Shaping a minibinder against a hemin receptor

A glycine sits on an exposed helix of the target, a hemin receptor from Rhodospirillales. Having no side chain, it lets a phenylalanine and a leucine of the starting binder, a three-helix protein of 79 residues, lie close to the target's backbone.

Target sequence: MQSMHWEMQMALTNEEVELLRESFREIAIENEQANVRFYEILFEKDPDLQVMFTNDIGRQGAMLMSKLGVIVSEFHNMDLLAPMLGELAIRHVAYGVKEEHYPIVGEALIQLLLETLGDKFTLEAEVVWKKVYLDLSELMIEAAYPDRR

Starting binder: GAEERARRARRELPRIVARMRELAGAMRAAPIGNSAEDGREWRRVFGAFLFYLSFLPAEERAPYVREVRRLFTESDEPP

All structures and binding changes here are computed predictions, not measurements. Each variant is made from, and compared with, the reference, meaning the best design so far. Mutations are always in the binder.

The first variant has arginine in place of Leu53, a helix 2 residue that grazes the target's Ser73 and Glu74. Predicted binding is reduced. The binder cannot be placed reliably, so there are no new contacts to explain the loss, but a nearby glutamate is evidently not enough to favor a positive charge.

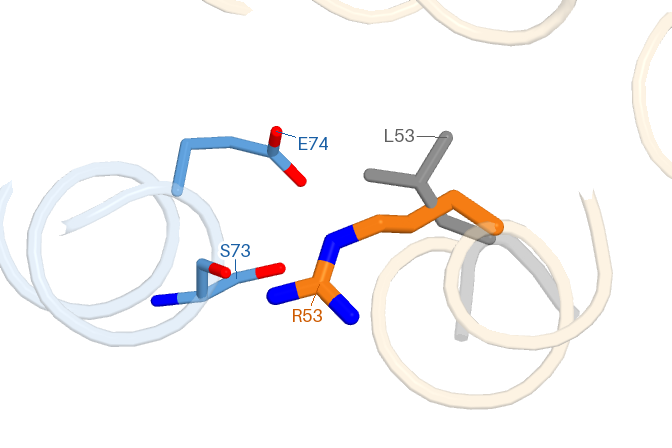
Arginine (orange) in place of Leu53 (gray), laid onto the reference pose beside the target's Ser73 and Glu74 (blue). Throughout, dashed lines are the polar contacts of just the one model drawn; the text follows the consensus of the predictions, so the two can differ.

Also on helix 2, threonine in place of Phe46 is paired with serine in place of Leu50. Both original residues rest on the target's Gly69, and Phe46 also meets its Ser66 and Val70. The variant underperforms in silico and yields no trustworthy complex. Small polar side chains probably cover this patch poorly, though neither mutation can be blamed alone.

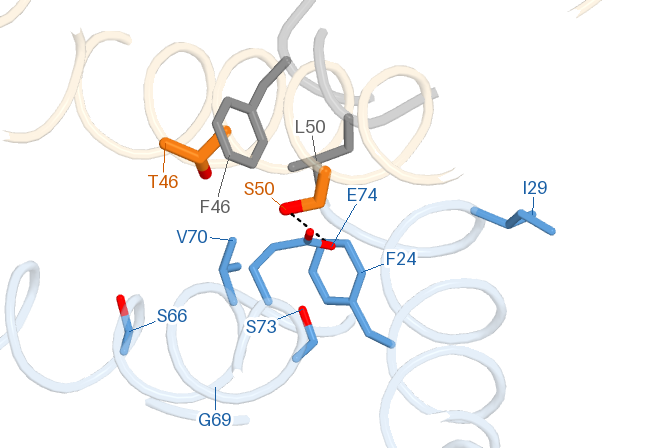
Threonine in place of Phe46 and serine in place of Leu50, with the target's Phe24, Ile29, Ser66, Gly69 and Val70.

Next comes tryptophan in place of Gly47, which lies on helix 2 just within reach of the target's Ile29. Predicted binding falls, and the binding geometry is uncertain. There may be too little room for so large a ring.

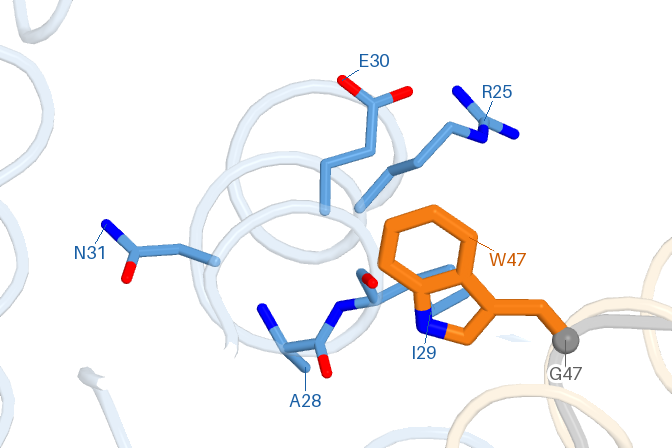
Tryptophan in place of Gly47, laid onto the reference pose near the target's Arg25, Ala28 and Ile29.

On helix 1, histidine goes in place of Met27, which leans on the target's Arg59 and hydrogen-bonds to it through the backbone. This variant underperforms in silico. No dependable pose emerges, so it is only a guess that flexible methionine fits along the arginine better than a polar ring does.

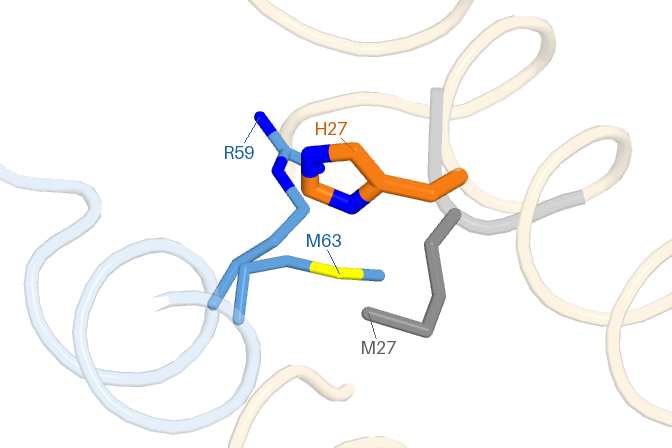
Histidine in place of Met27, laid onto the reference pose with the target's Arg59 and Met63.

On helix 3, tryptophan goes in place of Arg69, which touches the target's Met84 and forms a salt bridge with its Glu87. Predicted binding is greatly improved, and this variant becomes the reference. The binder shifts, and the ring settles among the target's Lys67, Val70, Ile71, Met84 and Leu88, while the binder's Val65 and Arg66 gain contact with Met84 and Leu80, respectively. Filling this largely hydrophobic pocket seems to outweigh losing the salt bridge and some packing elsewhere.

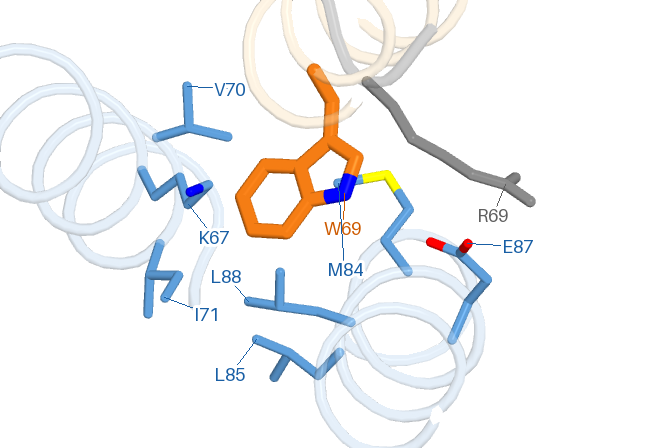
Tryptophan in place of Arg69, with the target's Lys67, Val70, Ile71, Met84, Glu87 and Leu88.

A helical turn away, leucine is tried in place of Arg66, which lies against the target's Leu80. Predicted binding is essentially unchanged, and the reference stands. Leucine reaches both Leu80 and Met84, but the arginine's hydrocarbon stem may already cover this spot adequately.

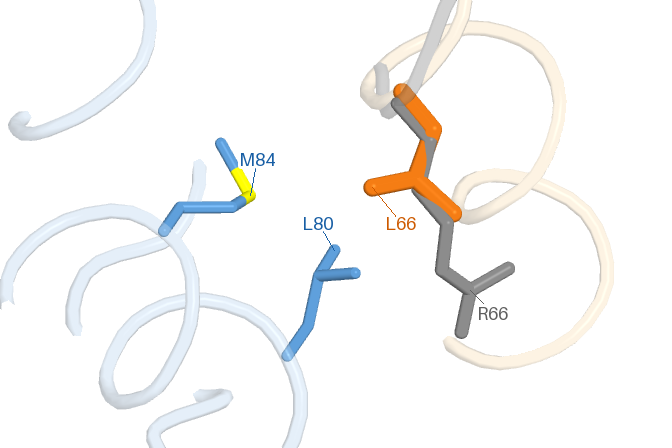
Leucine in place of Arg66, beside the target's Leu80 and Met84.

Another variant puts phenylalanine in place of Leu53, still only lightly in touch with the target's Ser73 and Glu74. It underperforms in silico. The ring presses on Glu74 and the binder's Trp42 gains packing, but its Leu50 leaves the target's Gly69 and its Arg40 loses a salt bridge to the target's Glu32. Since arginine also does poorly here, side chains larger than leucine may unseat helix 2.

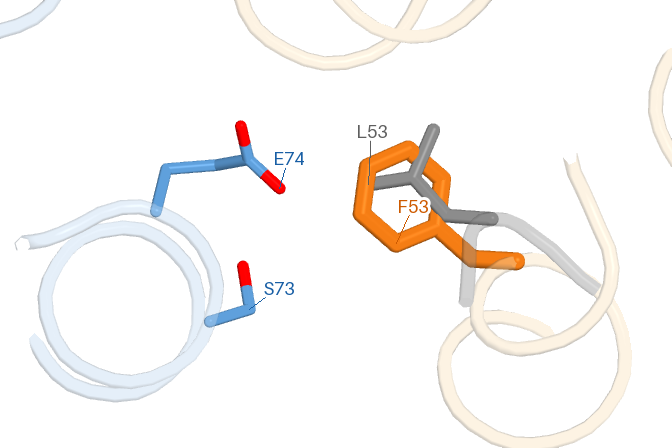
Phenylalanine in place of Leu53, beside the target's Ser73 and Glu74.

Earlier in helix 2, isoleucine goes in place of Gly39, which has no consistent partner on the target. The variant outperforms the reference in silico and replaces it. Ile39 lies against the target's Gly58 and Arg59, and the binder's Ser75 regains contact with the target's Met63. The side chain plausibly fills a gap, and replacing glycine may also steady the helix.

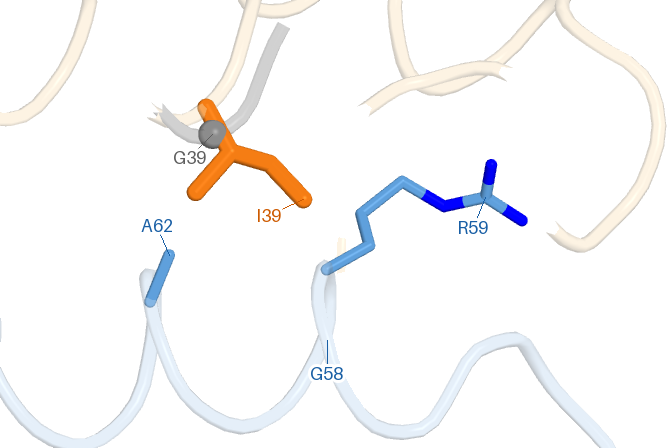
Isoleucine in place of Gly39, with the target's Gly58, Arg59 and Ala62.

Methionine is then tried in place of Trp69, now surrounded by the target's Lys67, Val70, Ile71, Met84, Leu85 and Leu88. Predicted binding is reduced, so tryptophan stays. Of those partners, methionine keeps only Val70 and Met84. Taken with the original arginine, this suggests that the pocket prefers a broad ring to a slender chain, even a hydrophobic one.

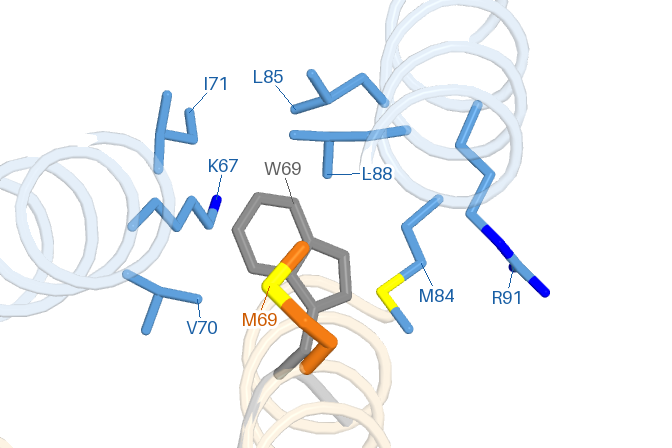
Methionine in place of Trp69, with the target's Lys67, Val70, Ile71, Met84, Leu85 and Leu88.

Serine in place of Arg28 alters a helix 1 residue that brushes the target's Arg59. The variant performs about the same in silico and is not kept. Serine is just as peripheral, and the backbone hydrogen bond between the binder's Met27 and Arg59 disappears. Removing a positive charge near another brings no evident net benefit.

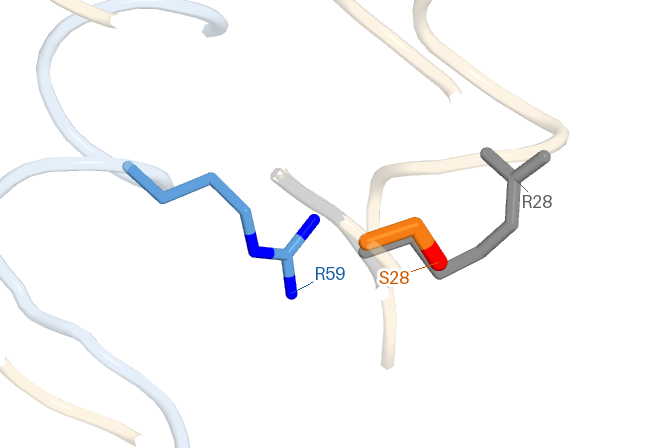
Serine in place of Arg28, near the target's Arg59.

The next variant combines serine in place of Ala30, a loop residue without a lasting target contact, and glutamate in place of Leu50, which covers the target's Gly69. Predicted binding drops. Ser30 remains unengaged and Glu50 still meets Gly69, but the binder's Ile32 leaves the target's Asp56, and Met27 loses its hydrogen bond. A charge may be costly to bury at position 50, which fits the earlier serine result there, although neither variant isolates that position.

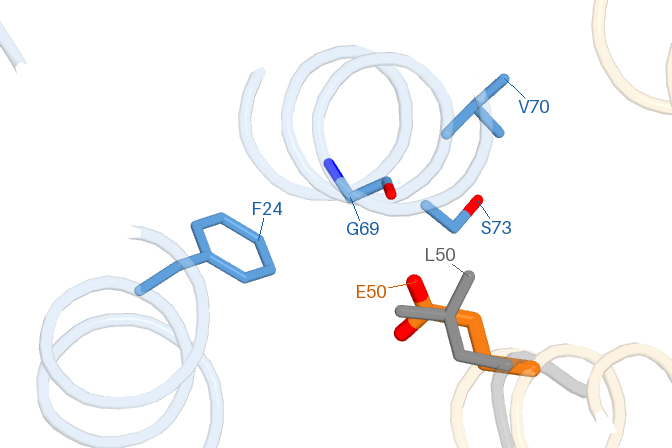
Glutamate in place of Leu50, with the target's Phe24, Gly69, Val70 and Ser73.

Alanine in place of Phe72 comes together with phenylalanine in place of Pro79. Phe72, on helix 3, contacts the target's Ser66, Lys67 and Val70, while Pro79 ends the binder's tail with no regular partner. Predicted binding is improved, and both mutations enter the reference. Ala72 makes only faint contact, but Phe79 nestles among the target's His92, Val97, Tyr102 and Val105, with backbone hydrogen bonds to Tyr39 and His92. The binder's Thr73 also comes against the target's Lys67 and Leu88. Anchoring the tail may more than repay the lost ring at position 72, but the two effects cannot be separated.

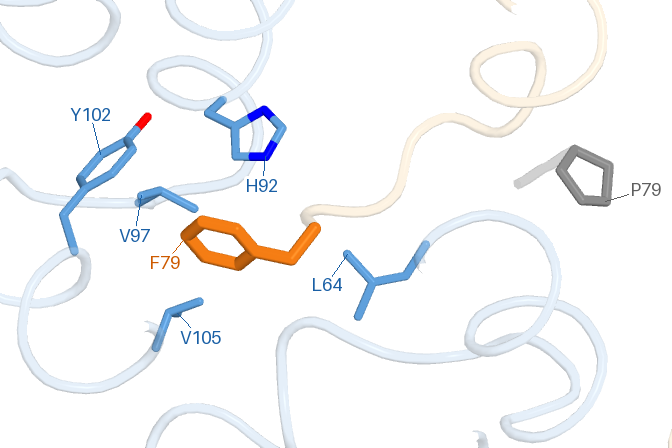
Phenylalanine in place of Pro79, with the old binder laid onto the new pose near the target's His92, Val97, Tyr102 and Val105.

Aspartate in place of Asn34 accompanies lysine in place of Arg40. Asn34, in a loop, skims the target's Asp56, while Arg40 on helix 2 lies against the target's Glu32 in a salt bridge. Predicted binding holds about level, and neither mutation is kept. Asp34 stays marginal and Lys40 hardly reaches Glu32, suggesting that this salt bridge contributes little.

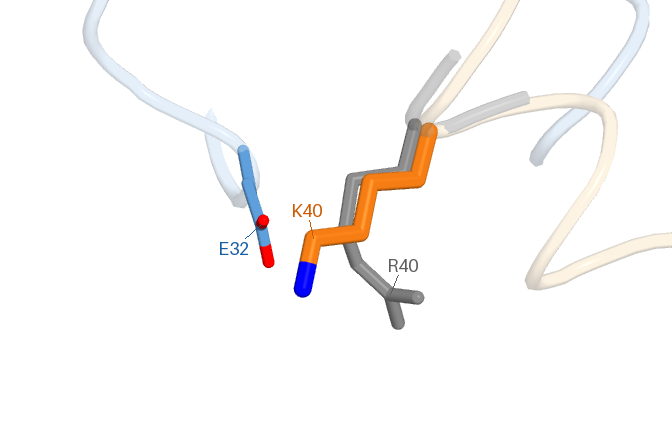
Lysine in place of Arg40, beside the target's Glu32.

Another pair is proline in place of Ile32, a loop residue touching the target's Asp56, and tryptophan in place of Phe79, seated by the target's His92, Val97, Tyr102 and Val105. The variant roughly matches the reference in silico and does not replace it. Pro32 largely lets go of Asp56, whereas Trp79 keeps the phenylalanine's contacts and adds the target's His101. The tail site appears to accept either ring, though a gain there could mask a loss in the loop.

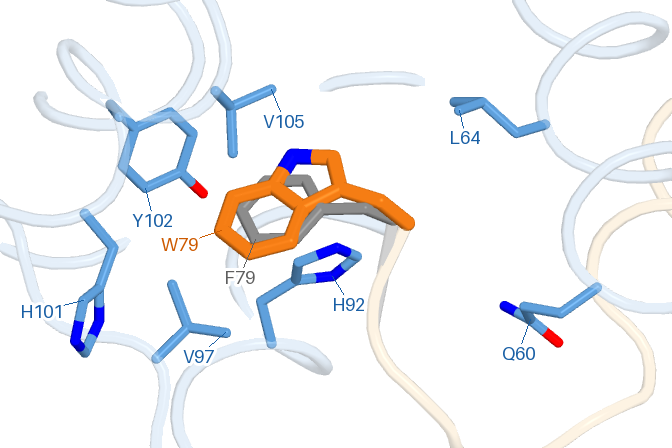
Tryptophan in place of Phe79, with the target's His92, Val97, His101, Tyr102 and Val105.

In the tail, asparagine goes in place of Asp76, which forms a salt bridge with the target's Arg91 and rests on its Tyr95. Predicted binding is about unchanged, and aspartate stays. Asparagine keeps the tyrosine contact without the salt bridge, so the charge seems dispensable.

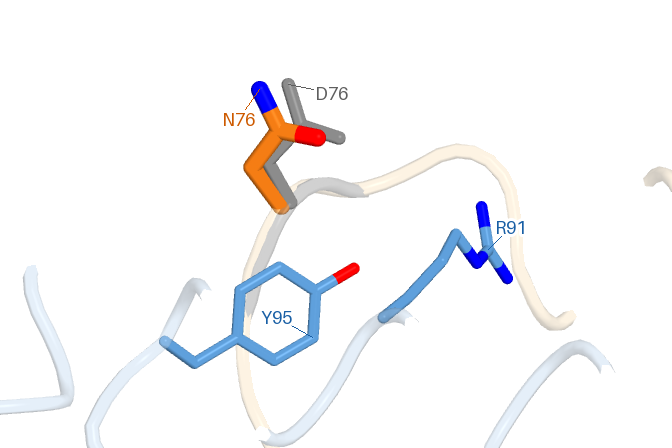
Asparagine in place of Asp76, with the target's Arg91 and Tyr95.

Phenylalanine in place of Trp42 is combined with aspartate in place of Ser75. Trp42, on helix 2, covers the target's Met63 and hydrogen-bonds to its Ser66. Ser75, in the tail, hydrogen-bonds to the target's Gln60 and, through the backbone, to Arg91 and Tyr95. The variant is on a par with the reference in silico and is set aside. Phe42 retains Met63 but loses the hydrogen bond, while Asp75 trades the bonds to Gln60 and Tyr95 for a hydrogen bond to the target's Asn55 and a salt bridge with its Arg59. Gains and losses may cancel.

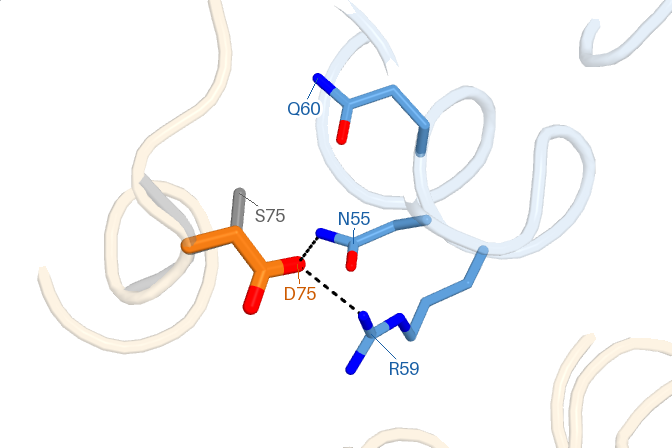
Aspartate in place of Ser75, with the target's Asn55, Arg59 and Gln60.

The best design overall therefore carries Ile39, Trp69, Ala72 and Phe79. It far outperforms the starting binder in silico, and its interface is predicted with confidence.

Final binder: GAEERARRARRELPRIVARMRELAGAMRAAPIGNSAEDIREWRRVFGAFLFYLSFLPAEERAPYVREVWRLATESDEPF

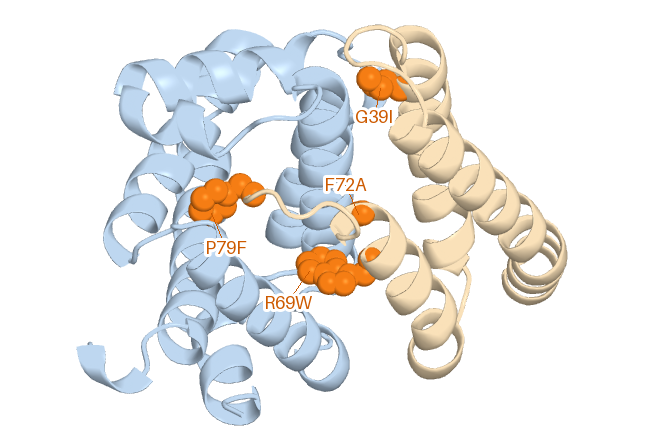
The whole final complex, with the target pale blue, the binder pale orange and the side chains that differ from the start as orange spheres.

Against this target, the predictions favor hydrophobic side chains matched to the available space. The clearest preference is for tryptophan at binder position 69, in the pocket around the target's Val70, Ile71, Met84 and Leu88. They also favor isoleucine at 39, against the target's Gly58 and Arg59, and an aromatic ring at 79 near its His92 and Tyr102, tested only alongside alanine at 72. They support keeping the binder's Phe46 and Leu50 over the target's Gly69, and its Met27 beside the target's Arg59.

The salt bridges from binder positions 40 and 76 look negotiable, and extra hydrophobic contact at 66 adds little. The predictions disfavor larger side chains at 53, a bulky ring at 47, histidine at 27, a slender chain at 69 and, judging from paired mutations, polar or charged residues over the target's Gly69.